# Design review: a minibinder against a bacterial HicB-like antitoxin

The target was a bacterial protein containing a HicB-like antitoxin domain, and the binder was a 65-residue minibinder.

Target sequence: MAAKKIATQRYNIIYRPEPEGGFTVLVPSLPGCITWGKTLPEAKKMAIEAIRLYIETLQEAGEAAPQDAEVLASSVDVPVVSNKNNRKPALSHA

Starting binder sequence: PPEERIIYSSPNLRLAVDEDGNLSVASRSGDLDEIRESLLRVIDELSPEDRRAVERFLRRTGLAQ

Predicted starting complex, target first:
């Protein structure tokens, strides 16, 4: 059964604080949808506009927009080799 | 109210600016380096005002680097 025409679509967003201030907005389920806001409320407003732009672009190309339920976020810890005690390993990392 | 203005549109990239000069990007590529390169390529095609909006966006998001 087709999705309800009046239903609001939900998308998860990621706020990335920038060193000089403000927040970059990324949308994991919509790769290539990106914007920025000076404050979190502004970044949220910009996210809505950027998502709308992205979805309209997909619709014009005859493509379905991904649903947000396809994206989960988690964290993992990865062991990596430390070179803090070795100034010049075999191949420099500097 | 609809406040966004489309300043660039192609099959691979669409840019819009709101009334406050804030940029939204819809790119076919999700690769940030490719997005940066695409923005840099189109800057010269934009009006001075719209070019400044893209340049601010690149700086603010760290994509200029």

The site combined a strand and a helix of the target. The binder's third strand formed backbone hydrogen bonds along target Gly32, Ile34 and Thr35, while its second helix covered target Trp36. The binder's sheet lay against Met46, Ala50, Leu53 and Tyr54 of the target helix, a largely nonpolar patch bordered by target Glu42, Glu49, Glu60 and Glu63.

All structures and effects on binding described here were computed, not measured.

## Step 1: R60K

Binder Arg60, in the second helix, rested against target Trp36 and was replaced by lysine. The call on R60K was weaker predicted binding, so the starting design stayed. Lysine kept both the positive charge and the contact with the tryptophan, leaving the decline unexplained by the contacts.

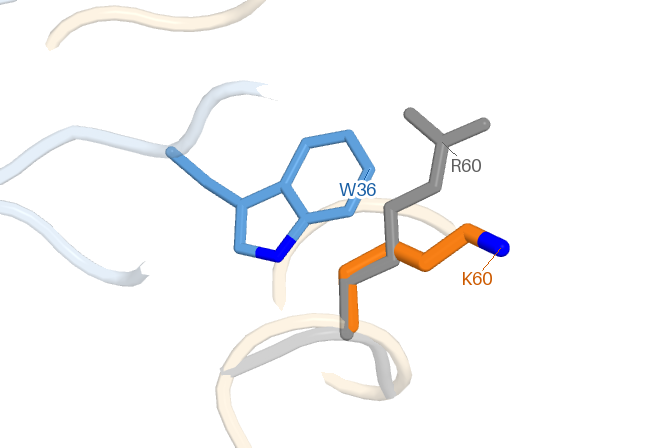
R60K beside target Trp36, with the old side chain in gray, the new one in orange and target residues in blue. The close-ups each come from a single predicted structure, whose polar contacts are dashed; the discussion ignores those that don't recur across predictions.

## Step 2: V25S

Binder Val25, in the third strand, paired backbone to backbone with target Ile34 and also packed against it. It was changed to serine, and the outcome was a steep decline in predicted binding. The variant had no reliable bound arrangement and was dropped. Serine is smaller, polar and less inclined to form strands, so it may have undermined the packing and the strand pairing together.

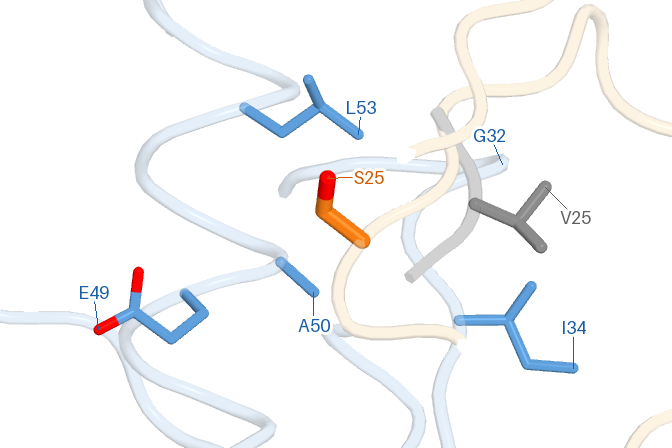
V25S laid onto the earlier design's pose, with target Gly32, Ile34, Glu49, Ala50 and Leu53.

## Step 3: R60G

Glycine replaced binder Arg60, removing the side chain that lay on target Trp36. The substitution left predicted affinity about the same and was not carried forward. Binder Gly60 made a backbone hydrogen bond to the tryptophan, which may have offset the lost packing. A long, positive side chain was apparently not essential here.

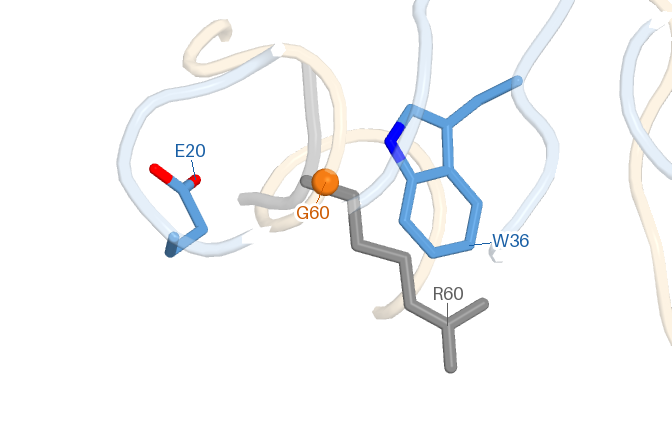
R60G with target Glu20 and Trp36.

## Step 4: R28H

Binder Arg28, in the loop after the third strand, formed a salt bridge with target Glu63. With histidine in its place, the design was predicted to be a worse binder and was set aside. Binder His28 held no lasting contact with the target. Shorter than arginine and mostly uncharged at neutral pH, histidine probably could not sustain the ion pair.

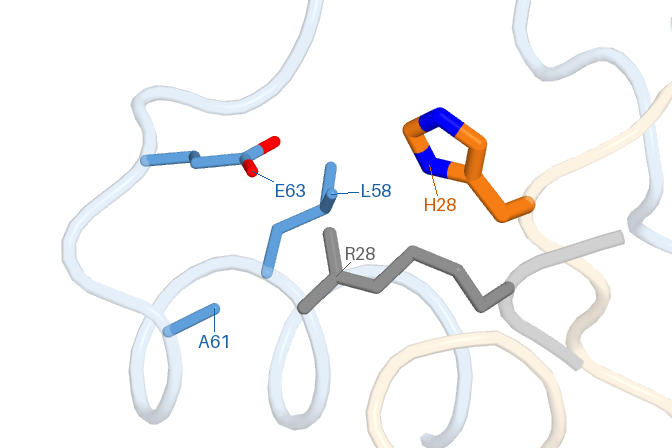
R28H with target Leu58, Ala61 and Glu63.

## Step 5: D18E

Binder Asp18, in the second strand, sat against target Met46 and was lengthened to glutamate. The computed verdict on D18E was far worse than the starting design, which was kept. The variant could not be placed on the target with confidence. Since the charge was unchanged, the extra methylene may have been hard to accommodate, though no contacts were available to confirm this.

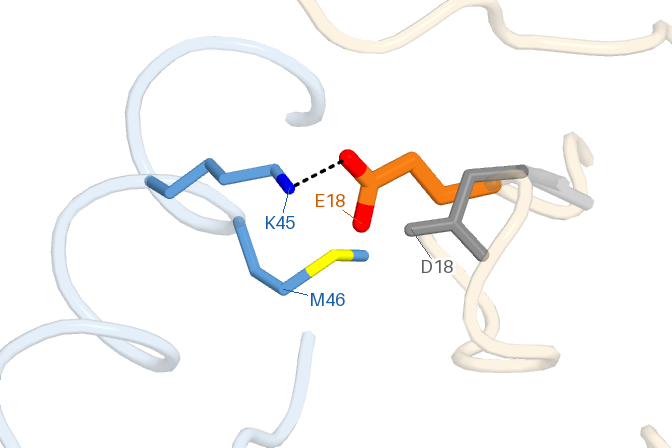
D18E with target Lys45 and Met46.

## Step 6: S29A

Binder Ser29, a loop residue, only grazed target Pro31 and Gly32. It was changed to alanine, and predicted binding declined, so serine stayed. Alanine made the same marginal approach to both residues, and the contacts therefore did not explain the loss. The hydroxyl may have mattered to the shape of the binder's own loop.

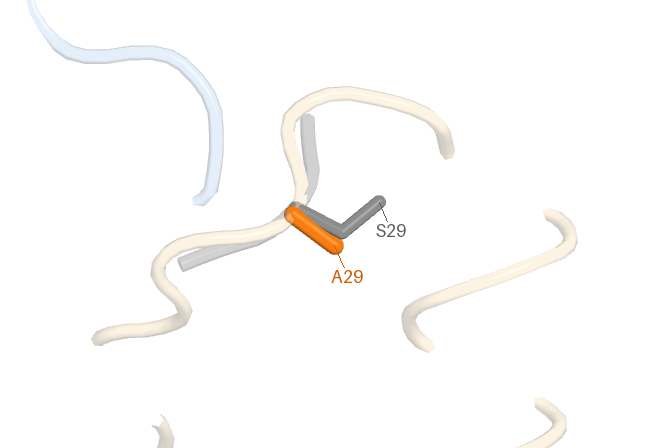
S29A, with no target residue close enough to be drawn.

## Step 7: V25M

Methionine replaced binder Val25, the strand partner of target Ile34. The substitution compromised predicted affinity and was not kept. Binder Met25 preserved the backbone hydrogen bonding and packing with that isoleucine, but binder Phe57 lost its contact with target Trp36. Both binder positions touched target Ile34, so the longer side chain plausibly nudged the phenylalanine out of place.

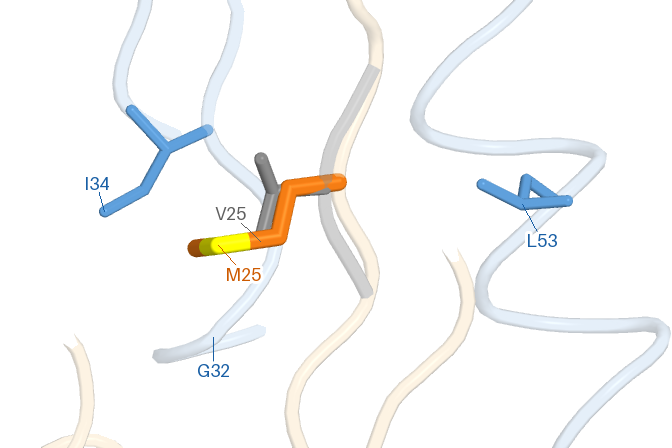
V25M with target Gly32, Ile34 and Leu53.

## Step 8: A26V

Binder Ala26, in the third strand, nestled against target Leu53 and Tyr54. With valine there, the design was expected to bind far more weakly, and alanine was retained. No dependable complex emerged. Valine normally suits a strand, so the likelier problem was space: its two extra methyl groups may have held the binder's sheet away from the target helix.

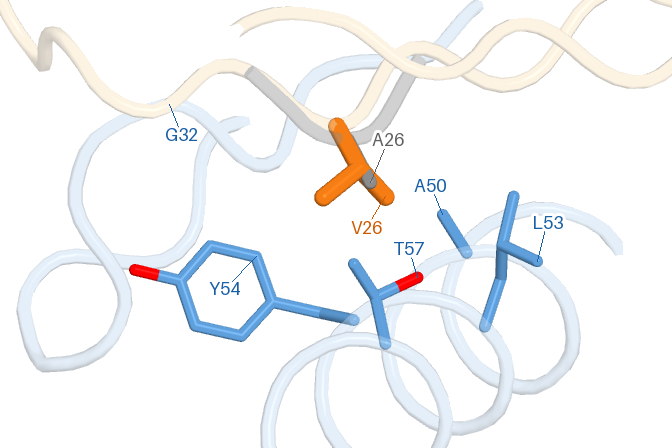
A26V with target Gly32, Ala50, Leu53, Tyr54 and Thr57.

## Step 9: F57Y

Binder Phe57 reached from the second helix across target Ile34, Thr35 and Trp36, and was replaced by tyrosine. The call on F57Y was much weaker predicted binding, leaving the starting design in place. The variant's position on the target was uncertain. Tyrosine adds only a hydroxyl, which suggests that the site lacked either room or a hydrogen-bond partner for it.

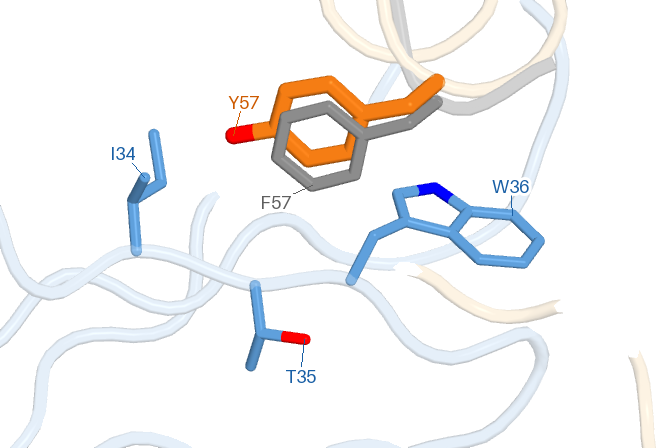
F57Y with target Ile34, Thr35 and Trp36.

## Step 10: G30H

Binder Gly30 lay in a loop, just brushing target Pro31 and Gly32. It was changed to histidine, and the outcome was a decline in modelled binding, so glycine stayed. The new ring did settle against target Pro31. That added contact may have been outweighed by strain in the loop, since glycine allows backbone angles that are costly for other residues.

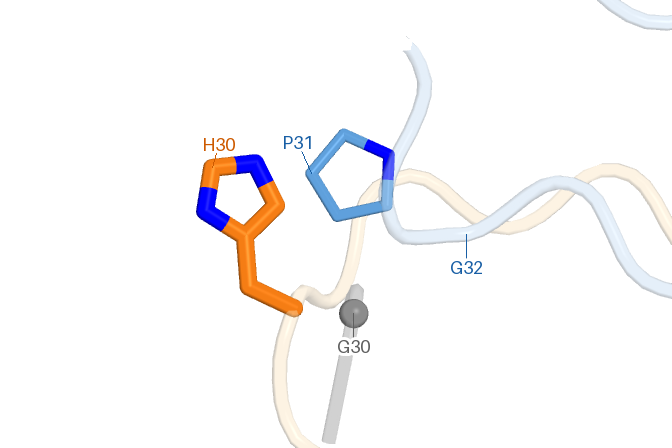
G30H with target Pro31 and Gly32.

## Step 11: R14S

Serine replaced binder Arg14, a second-strand residue that lay on target Leu53 and formed a salt bridge with target Glu60. The substitution lowered predicted affinity and was discarded. Binder Ser14 still touched the leucine and gained packing and a hydrogen bond with target Thr57, but the salt bridge was gone. The new contacts apparently did not make up for that charge pairing.

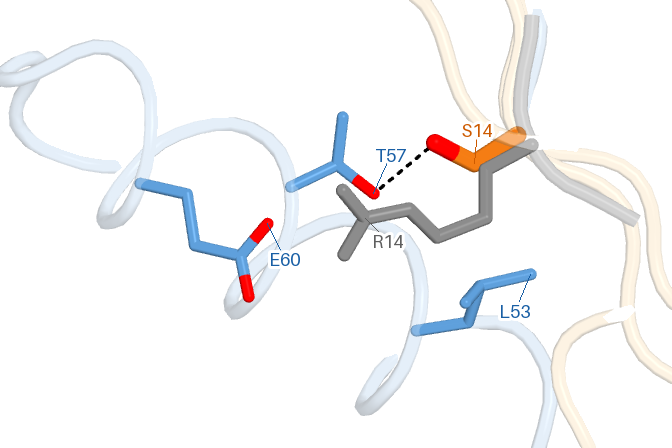
R14S with target Leu53, Thr57 and Glu60.

## Step 12: E3R

Binder Glu3, in the N-terminal loop, made only a glancing contact with target Lys45. With its charge reversed by arginine, the design was predicted to be a better binder and became the best design so far. Binder Arg3 had no persistent target partner in this model, so direct contacts did not explain the gain. A longer-range attraction to the glutamate-rich target helix was one possible cause.

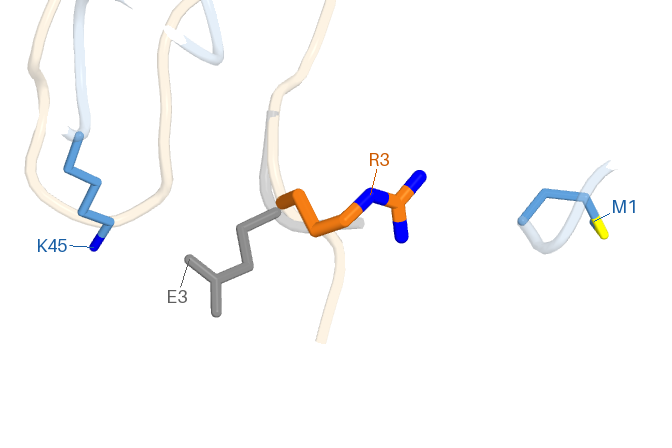
E3R with target Met1 and Lys45.

## Step 13: V25L

In the design carrying E3R, leucine replaced binder Val25, which was hydrogen-bonded to and packed against target Ile34. The computed verdict on V25L was worse than the best design so far, and valine stayed. Leucine kept both interactions, but binder Phe57 again lost touch with target Trp36. As with methionine, a larger side chain seemed to preserve its own contacts at a neighbor's expense.

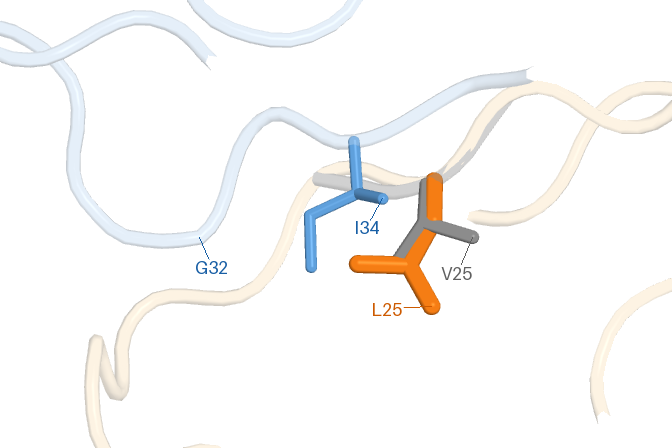
V25L with target Gly32 and Ile34.

## Step 14: S24A

Binder Ser24, in the third strand, sat against target Ala50. It was changed to alanine, and predicted binding improved, so S24A joined E3R in the best design so far. Binder Ala24 kept the same contact. Elsewhere, binder Asp20 came close to target Glu42, a meeting of like charges unlikely to have helped. The gain more probably came from removing a hydroxyl that was costly to bury against a nonpolar surface.

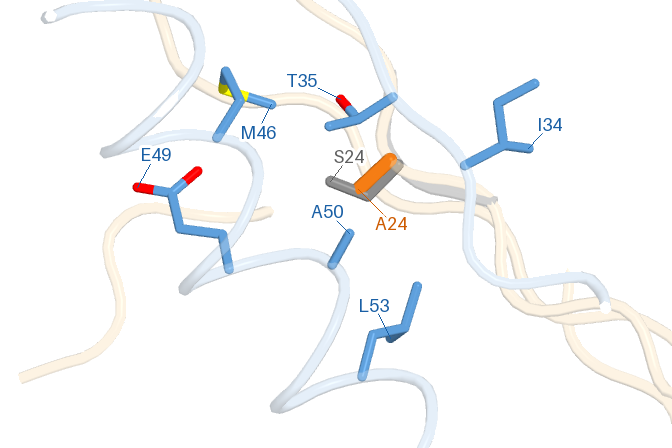
S24A with target Ile34, Thr35, Met46, Glu49, Ala50 and Leu53.

## Step 15: F57M

Methionine replaced binder Phe57, whose side chain covered target Ile34, Thr35 and Trp36. The substitution sharply reduced predicted affinity and was rejected. No trustworthy bound structure resulted. Methionine is hydrophobic but flexible, and lacks a flat ring. Together with the tyrosine result, this suggested that the site favored both the shape and the nonpolar character of phenylalanine.

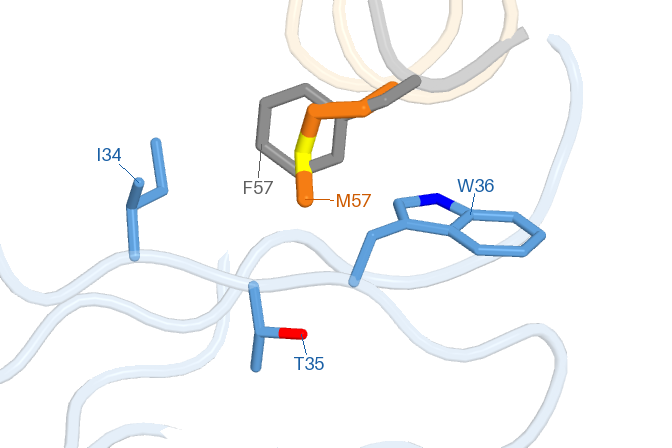
F57M with target Ile34, Thr35 and Trp36.

## Step 16: R14K

Binder Arg14 touched target Leu53 and paired with target Glu60. With lysine in its place, the design was expected to bind better, and R14K was carried forward with E3R and S24A.

Binder Lys14 kept both interactions and added packing against target Glu56 and Thr57. Binder Arg3 gained a salt bridge with target Glu56 and lay against target Arg52 despite their shared charge, while an unfavorable approach between binder Glu4 and target Glu49 disappeared. The benefit may have come from both the closer fit of lysine and these shifts at the binder's N-terminus.

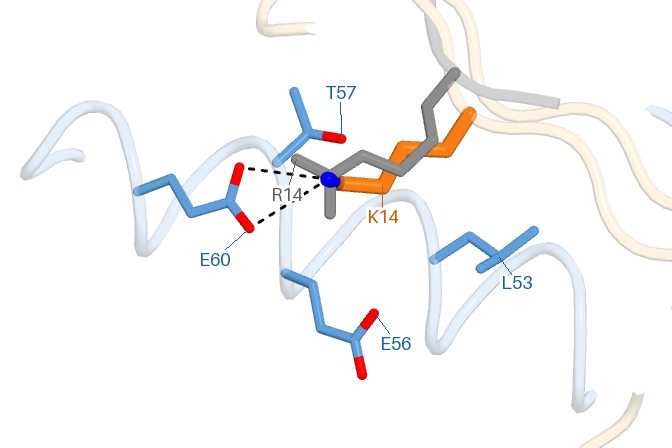
R14K with target Leu53, Glu56, Thr57 and Glu60.

## Step 17: K14V

Binder Lys14, which ran along target Leu53, Glu56 and Thr57 to pair with Glu60, was replaced by valine. The call on K14V was far weaker predicted binding than the best design so far, so lysine stayed.

Valine touched only target Leu53 and Thr57. Binder Arg3 also lost a salt bridge with target Glu49 and its contact with target Arg52, while binder Glu4 and Asp18 came near the like-charged target Glu49. As with serine, a short, neutral side chain apparently could not replace a long, positive one.

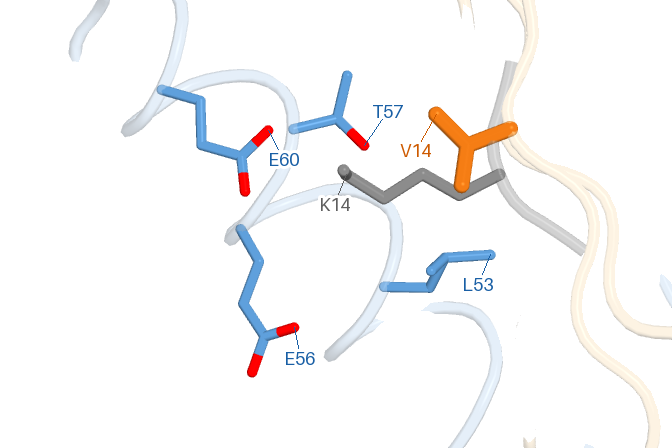
K14V with target Leu53, Glu56, Thr57 and Glu60.

## Step 18: R28E

In the best design so far, binder Arg28 leaned on target Thr57 and formed a salt bridge with target Glu63. It was changed to glutamate, and predicted binding declined, so arginine was kept. Binder Glu28 lost both contacts and merely skimmed target Pro31, while binder Arg3 lost its salt bridges with target Glu49 and Glu56. The missing ion pair at binder position 28 probably contributed, as with histidine, perhaps compounded by charge repulsion.

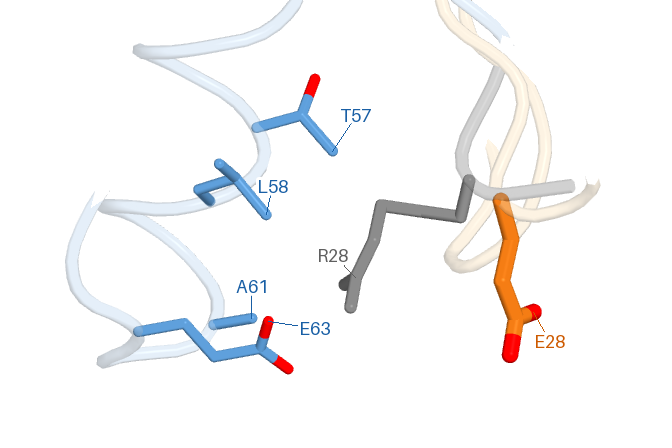
R28E with target Thr57, Leu58, Ala61 and Glu63.

## The final design

The best design overall was E3R+R14K+S24A. It was predicted to bind far better than the starting design, and its interface was modelled with confidence.

Final binder sequence: PPRERIIYSSPNLKLAVDEDGNLAVASRSGDLDEIRESLLRVIDELSPEDRRAVERFLRRTGLAQ

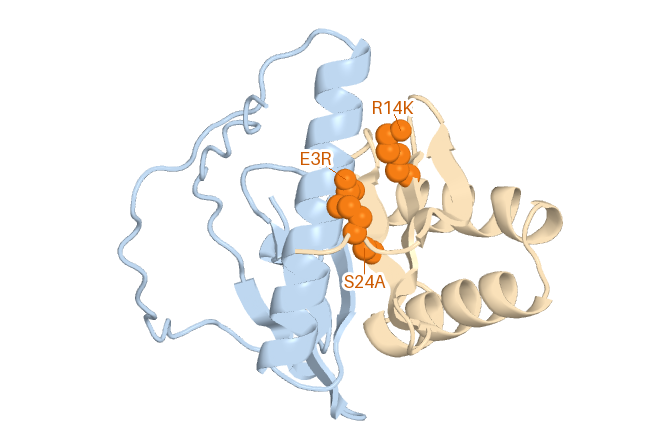
The whole final complex, with the target in pale blue, the binder in pale orange and the side chains changed by E3R+R14K+S24A as orange spheres.

## What this target wants from a binder

The predictions favored a closely fitted core in which binder Leu23, Val25 and Ser27 made backbone hydrogen bonds to target Thr35, Ile34 and Gly32. Valine suited binder position 25 better than serine or larger hydrophobic residues. Alanine was preferred at binder positions 24 and 26, facing target Ala50, Leu53 and Tyr54, and phenylalanine at binder position 57, over target Ile34 to Trp36.

Around that core, the predictions favored long, positive side chains reaching the target's glutamates: binder Lys14 to target Glu60, binder Arg28 to target Glu63, and binder Arg3 to target Glu49 and Glu56. Charge alone was an incomplete guide, since lysine outperformed arginine at binder position 14 but fell short of it at position 60, where glycine was tolerated.

On the binder, the predictions argued against added bulk at positions 18, 25 and 26, tyrosine or methionine at 57, and loss of positive charge at 14 or 28. They also favored keeping Ser29 and Gly30 in the binder's loop, even though both lay at the very edge of the interface.